# Fitting a nanobody to ribonuclease P protein component 2

A lone tyrosine sits among the arginines and hydrophobic side chains of this site on ribonuclease P protein component 2, from Methanosarcinales. The binder facing it is a nanobody. Every verdict on binding here is a prediction drawn from a computed structure, and nothing is measured.

Target sequence: MKILPPTLREKKRYLTVEIMKDGRINRDRFLRALQDSIKDLFGDVGLSETGLRLLHFDGTRAVVRCTPKMVWAVRAGIATITQIDGVKVSVRVIGIGGTVRSVMEKYVETGSENMSLQLLK

Starting nanobody: QWQLVESGGGLVQAGGSLRLSCTASGRTFSNLVMGWYRQTAGNEREWVAYIKTGGTTNYADSVKGRFTISRDNAKNTVYLQMNSLKPEDTAVYYCAAFFELDFDPDYTDDAFSWGQGTPVTVSS

Backbone model:
């Protein structure tokens, strides 16, 4: 596939999520649960319009990518997940940003609910 | 914290060779897709090569047959062997790390880490 023209590259948004659970959940089950949650709320067209991609999953943290206009839909889909294959879970968004690096650096530096004044600069 | 450090850049005459290295610190390297990119003044970073966790490689058409990417997971190091260098290969070379197995080299915002870059100058 040829490289896309520089003037038409599509902007993306990245979400870092935390998964609280009492069992083990693999990557494919998490991805399917998220896709199904979004489908249940917004239909197949809604899911497709998110451009959803799961970039990283380690069991307790994940990084997903979506279109900027659909961040709210992905957040809603995440918020409604309460179990995956019978394992009770709580899933929350812990970072949103324009690059994977920025969402990872921000949370490593602070580890805090409060955004410090250092992060605002 | 987690860092990528490039080395091996420098000045070389056209037709010559250089070997770039990129060493990761702070995290295990073996589960990452690694890529090399280059940038000239006034232009966006251009993808050069990648190597996936399983060893699968791919190259930009402009370097195919001249450049070879490889990795040594025990040393957390990825290499770019650059042969038959041309003046057009002059750039700052960056390595980048990606999480996702379904990786796309055109989405540089997907990289979670970049090195600081190592300049390469190919004189005619």
């Amino acid at each position: 596939m040829k490289i896309l023209p520089p003037t038409l590259r599509e902007k993306k948004r990245y979400l870092t999520v935390e998964i609280m659970k009492d069992g083990r959940i693999n990557r494919d089950r998490f991805l399917r649960a998220l896709q199904d949650s979004i489908k249940d709320l917004f239909g197949d067209v809604g899911l497709s319009e998110t451009g959803l991609r799961l970039l990283h999953f380690d069991g307790t943290r994940a990084v997903v990518r979506c279109t900027p206009k659909m961040v709210w839909a992905v957040r809603a889909g995440i918020a409604t997940i309460t179990q995956i294959d019978g394992v009770k879970v709580s899933v929350r968004v812990i970072g949103i940003g324009g690059t994977v690096r920025s969402v990872m650096e921000k949370y490593v530096e602070t580890g805090s609910e409060n955004m410090s004044l250092q992060l605002l600069k | 914290q987690w860092q990528l450090v490039e080395s091996g850049g420098g000045l070389v005459q056209a037709g010559g060779s250089l070997r770039l290295s990129c060493t990761a610190s702070g995290r295990t390297f073996s589960n990452l897709v690694m890529g090399w990119y280059r940038q000239t003044a006034g232009n966006e970073r251009e993808w050069v090569a990648y190597i996936k966790t399983g060893g699968t490689t791919n190259y930009a058409d402009s370097v195919k047959g001249r450049f070879t990417i490889s990795r040594d997971n025990a040393k957390n190091t990825v290499y770019l062997q650059m042969n038959s260098l041309k003046p057009e290969d002059t750039a700052v070379y960056y390595c980048a790390a990606f999480f996702e197995l379904d990786f796309d080299p055109d989405y540089t915002d997907d990289a979670f880490s970049w090195g600081q870059g190592t300049p390469v100058t190919v004189s005619s």

Residues are numbered sequentially along each chain, without an antibody numbering scheme. Each round makes substitutions in the reference, the best design so far. All fall in CDR3, the nanobody's third binding loop.

Round 1. What does D110W do? Prediction: computed binding goes down. Binder D110 hydrogen-bonds to that tyrosine, target Y14, rests against target L55 and forms a salt bridge with target R65. With tryptophan, no reliable pose emerges, plausibly because a bulky, neutral ring cannot replace those polar interactions. D110 stays.

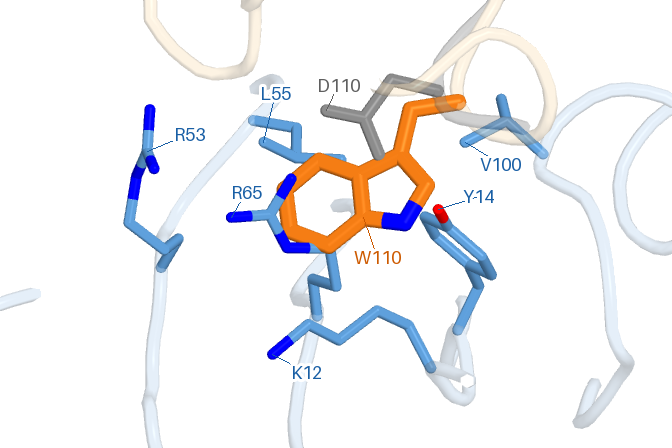
D110W laid onto the earlier pose, with the old side chain in gray, the new one in orange and target residues, including Y14, L55 and R65, in blue. In every panel, a dashed line is a polar contact in that particular model; the text counts only contacts that most of the models share.

Round 2. How does Y107Q fare? Prediction: it scores far above the reference. The binder's tyrosine lies against target K12 and R65, whereas glutamine only grazes these and Y14, and the pose shifts. Removing the ring may let the loop settle better beside the target's long, basic side chains. Y107Q is carried forward.

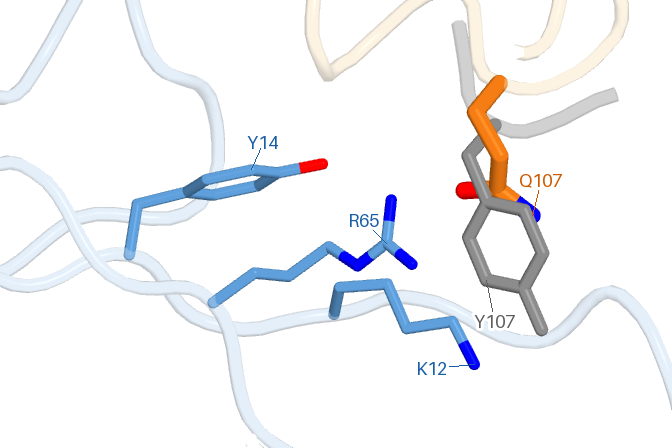
Y107Q beside target K12, Y14 and R65.

Round 3. What comes of Q107Y + F112Y? Prediction: computed binding drops sharply. In the reference, binder Q107 makes only light contact, while F112 leans on hydrophobic target V100 and L120. The variant has no dependable pose. Undoing round 2 could explain the loss, so the effect of the added hydroxyl at 112 is unclear. Neither substitution is kept.

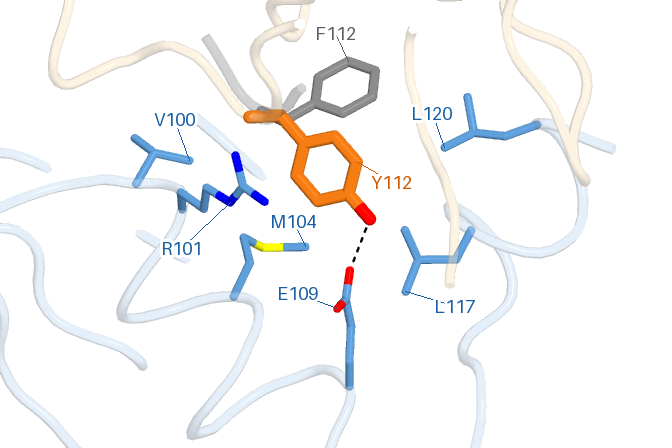
F112Y with target V100, M104 and L120 among its neighbours.

Round 4. What happens with D109Y? Prediction: the variant scores far below the reference. Binder D109 nestles against target Y14 and T99, and its backbone hydrogen-bonds to that of target V100. Tyrosine leaves the nanobody without a convincing placement, perhaps because the ring is too large for so close an approach. D109 remains.

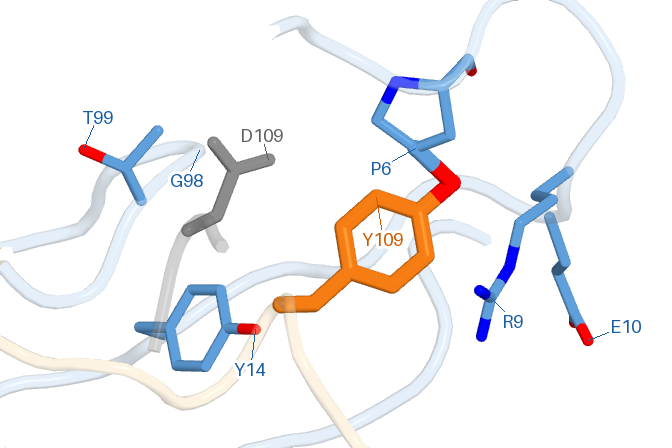
D109Y near target Y14, G98 and T99.

Round 5. How does D110N compare? Prediction: it scores below the reference. Asparagine keeps aspartate's shape without its charge. The bonds to target Y14 and R65 give way to glancing contact with target K12, Y14 and V100. As the pose shifts, binder D102 loses its salt bridge to target R53, though binder R27 gains one to target D58. The charge at 110 seems to matter, and aspartate stays.

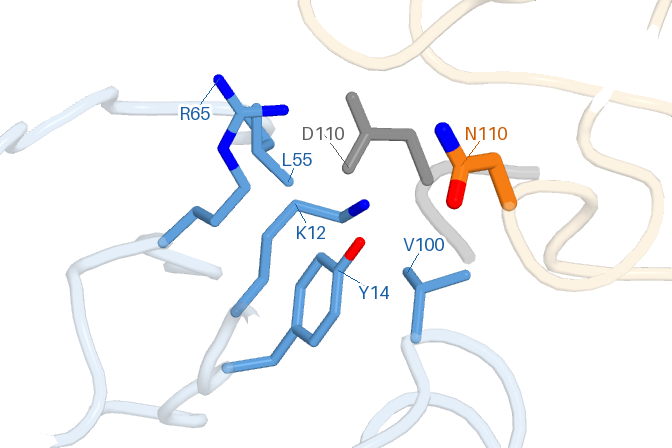
D110N with target K12, Y14, R65 and V100.

Round 6. What about D110M? Prediction: computed binding goes down steeply. Methionine is flexible but cannot pair with target R65 or reproduce aspartate's side-chain hydrogen bonding, and no trustworthy pose appears. All three replacements remove the carboxylate, which suggests that this group anchors the loop. The reference is unchanged.

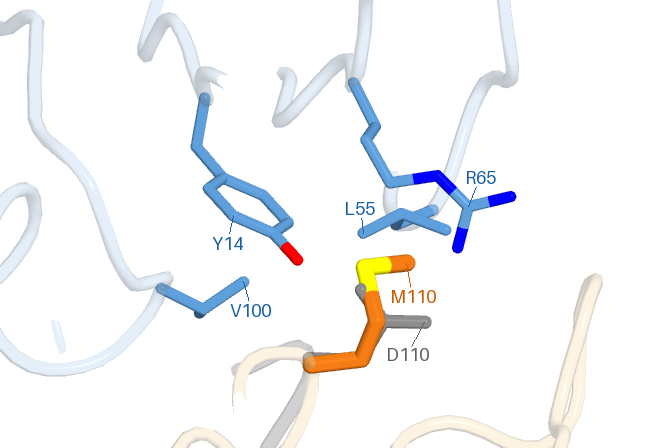
D110M laid onto the earlier pose, beside target Y14, L55, R65 and V100.

Round 7. What does A111M change? Prediction: the design lands far below the reference. Binder A111 just brushes target V100 and R101, while methionine makes a backbone-to-backbone hydrogen bond with R101. That bond needs no long side chain, and the contacts do not explain the loss. Alanine is retained.

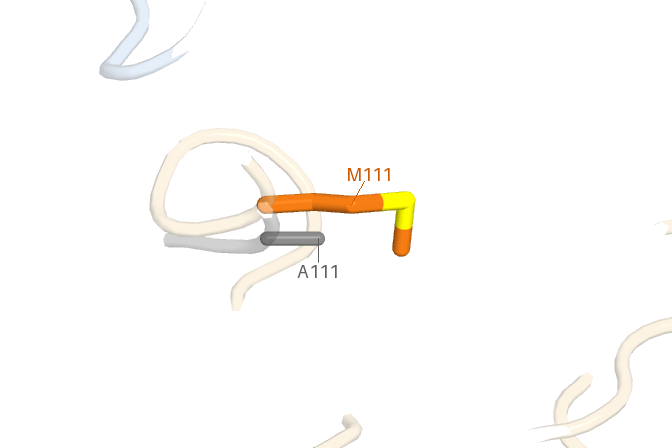
A111M, with no target residue close enough to be drawn.

Round 8. How does L101D + F112L fare? Prediction: computed binding goes up. Binder L101 sits against target R27 and L55, and aspartate adds a salt bridge to the R27 contact. At binder position 112, close contact with target V100 and L120 becomes a light touch on V100, R101 and M104. The pose moves, bringing binder F99 onto target L55 and breaking binder D102's bridge to target R53. The new charge pair is a plausible contributor, but neither substitution is tested alone. Both enter the reference.

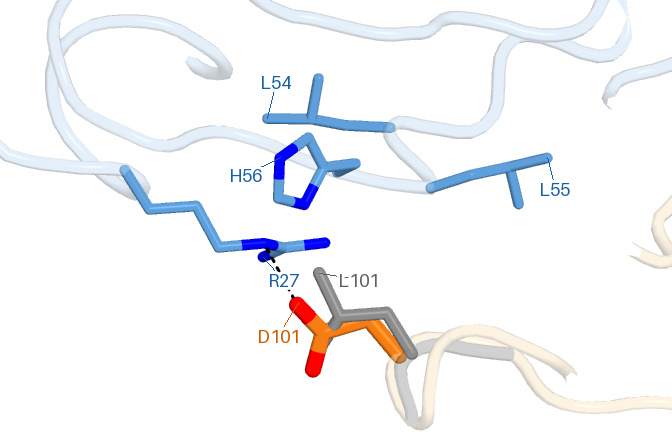
L101D beside target R27, L54, L55 and H56.

Round 9. What follows from F99I? Prediction: it scores far below the reference. Binder F99 covers target L55 and H56, but isoleucine reaches only L55. The nanobody shifts and loses the salt bridge from its D101 to target R27, despite gaining others, such as one from its D102 to target R65. The broad aromatic ring probably helps position the loop. F99 stays.

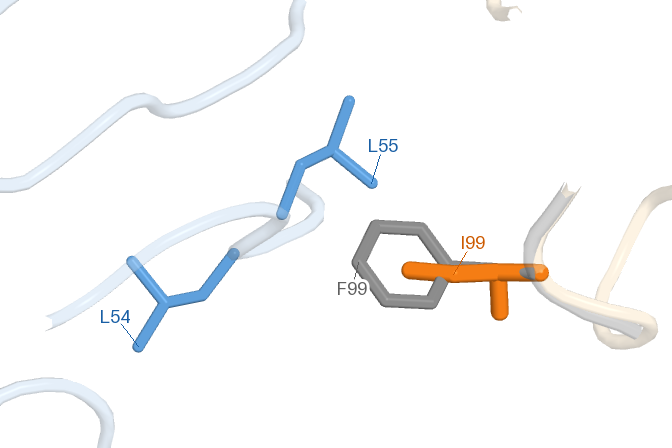
F99I near target L54 and L55, with the old binder laid onto the new pose.

Round 10. What does L112Y do? Prediction: computed binding falls a long way. Leucine skims target V100, R101 and M104, while tyrosine presses on M104 and hydrogen-bonds to target E109. Binder D102 also regains its bridge to target R53. These apparent gains leave the drop unexplained, and L112 is kept.

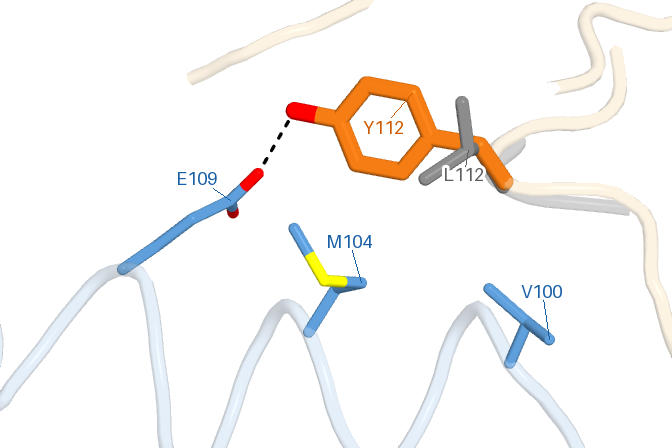
L112Y with target V100, M104 and E109.

Round 11. How does Q107Y + L112Y compare? Prediction: the pair scores far below the reference. Binder Q107 lightly meets target E10, K12, Y14 and R65, and L112 skims the target helix bearing M104. With rings at both positions, the pose is uncertain. Each tyrosine has already fared worse on its own, so both may contribute. Neither is adopted.

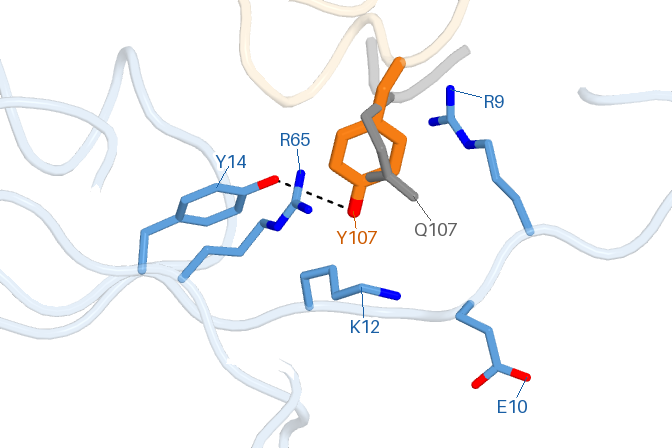
Q107Y among target R9, E10, K12, Y14 and R65.

Round 12. What happens with D102E? Prediction: it scores above the reference. Binder D102 touches target R53 without a salt bridge. Glutamate makes that bridge and also lies against target L55. Its extra methylene likely gives the same charge the reach it needs in this pose. D102E joins the reference.

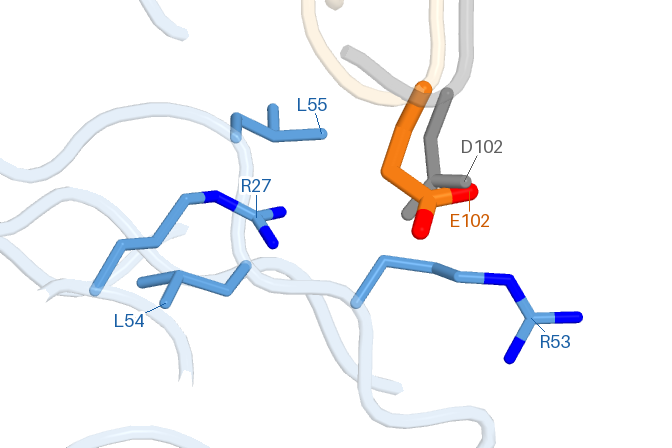
D102E beside target R27, R53, L54 and L55.

Round 13. What comes of D101S + D109Y? Prediction: computed binding goes down sharply. Serine removes the charge that pairs with target R27, and tyrosine adds bulk where aspartate fits against target Y14 and T99. No reliable pose results. D109Y does similar damage alone in round 4, so serine's share is unknown. Both aspartates stay.

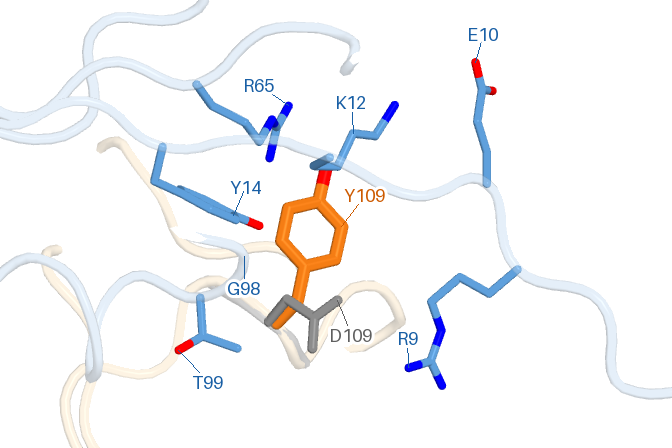
D109Y laid onto the earlier pose, near target Y14, G98 and T99.

Round 14. How does E102W + D109N fare? Prediction: the variant scores below the reference. Tryptophan still contacts target R53 and L55 but forfeits the salt bridge. Asparagine preserves the contacts with target Y14 and T99 and the backbone bond to V100, and binder D110 gains contact with target L55. Losing either negative charge could be costly on this basic surface, and the effects cannot be separated. The reference stands.

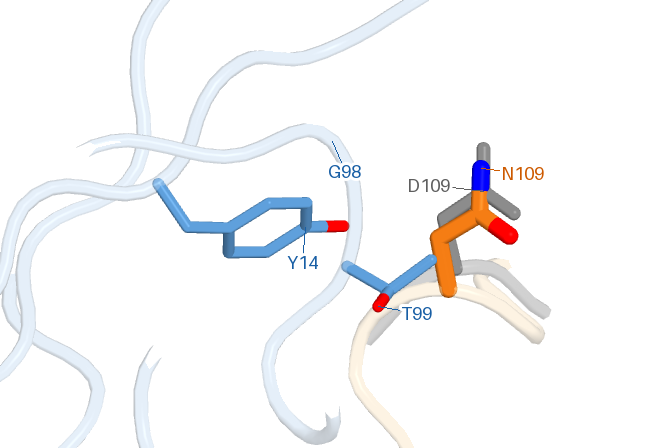
D109N with target Y14, G98 and T99.

Round 15. What about D101I + T108Y? Prediction: computed binding is far lower. Isoleucine stays against target R27 but cannot form aspartate's salt bridge. Binder T108 has no lasting target contact, whereas tyrosine lies against target R9 and hydrogen-bonds to it. The pose shifts, and the lost charge, the new ring or both could be responsible. Neither is carried forward.

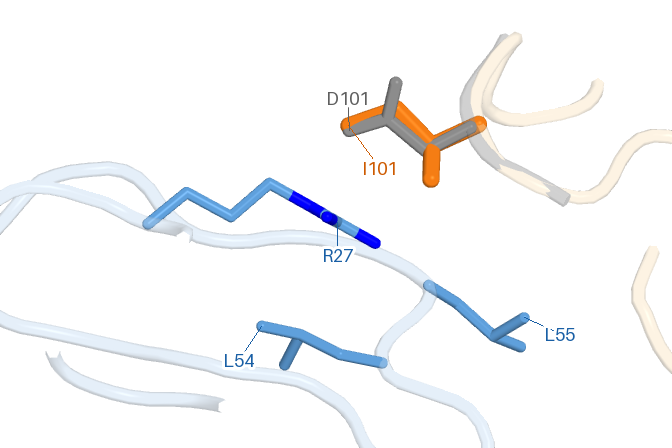
D101I beside target R27, L54 and L55.

The best design is the reference from round 12, carrying L101D + D102E + Y107Q + F112L. It scores far above the starting nanobody, and its interface is predicted with confidence.

Final nanobody: QWQLVESGGGLVQAGGSLRLSCTASGRTFSNLVMGWYRQTAGNEREWVAYIKTGGTTNYADSVKGRFTISRDNAKNTVYLQMNSLKPEDTAVYYCAAFFEDEFDPDQTDDALSWGQGTPVTVSS

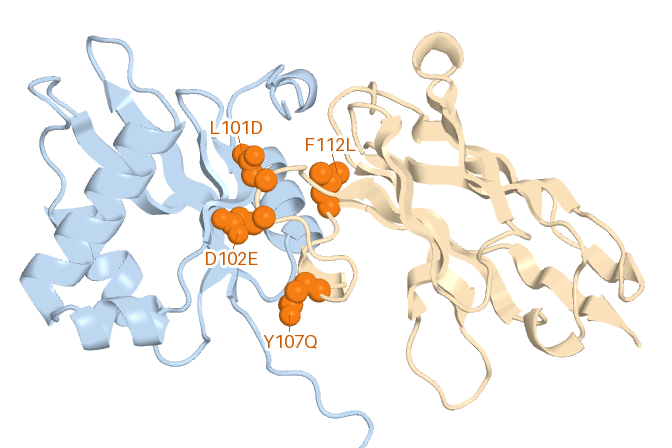
The whole final complex, with the target in pale blue, the binder in pale orange and side chains that differ from the start as orange spheres.

So what does this target want? The predictions favor an acidic CDR3 whose charges meet individual arginines: binder D101 with target R27, E102 with target R53, and D110 with target R65. The case is strongest for D110, which also hydrogen-bonds to target Y14. At binder position 102, glutamate's longer reach is preferred to aspartate's.

Alongside those charges, they favor an aromatic F99 on the binder, spread across target L55, H56, V100, M104 and L120. Compact binder residues D109 and A111 make backbone hydrogen bonds to target V100 and R101, respectively. Outside CDR3, binder N31 bonds to the backbone of target L120 and binder E44 pairs with target R9, though neither position is varied.

The predictions argue against removing the loop's negative charges, swapping the ring at 99 for isoleucine, or placing tyrosine at 107, 109 or 112 or methionine at 111. At binder positions 107 and 112, they favor the light touch of glutamine and leucine, even where tyrosine makes closer contact.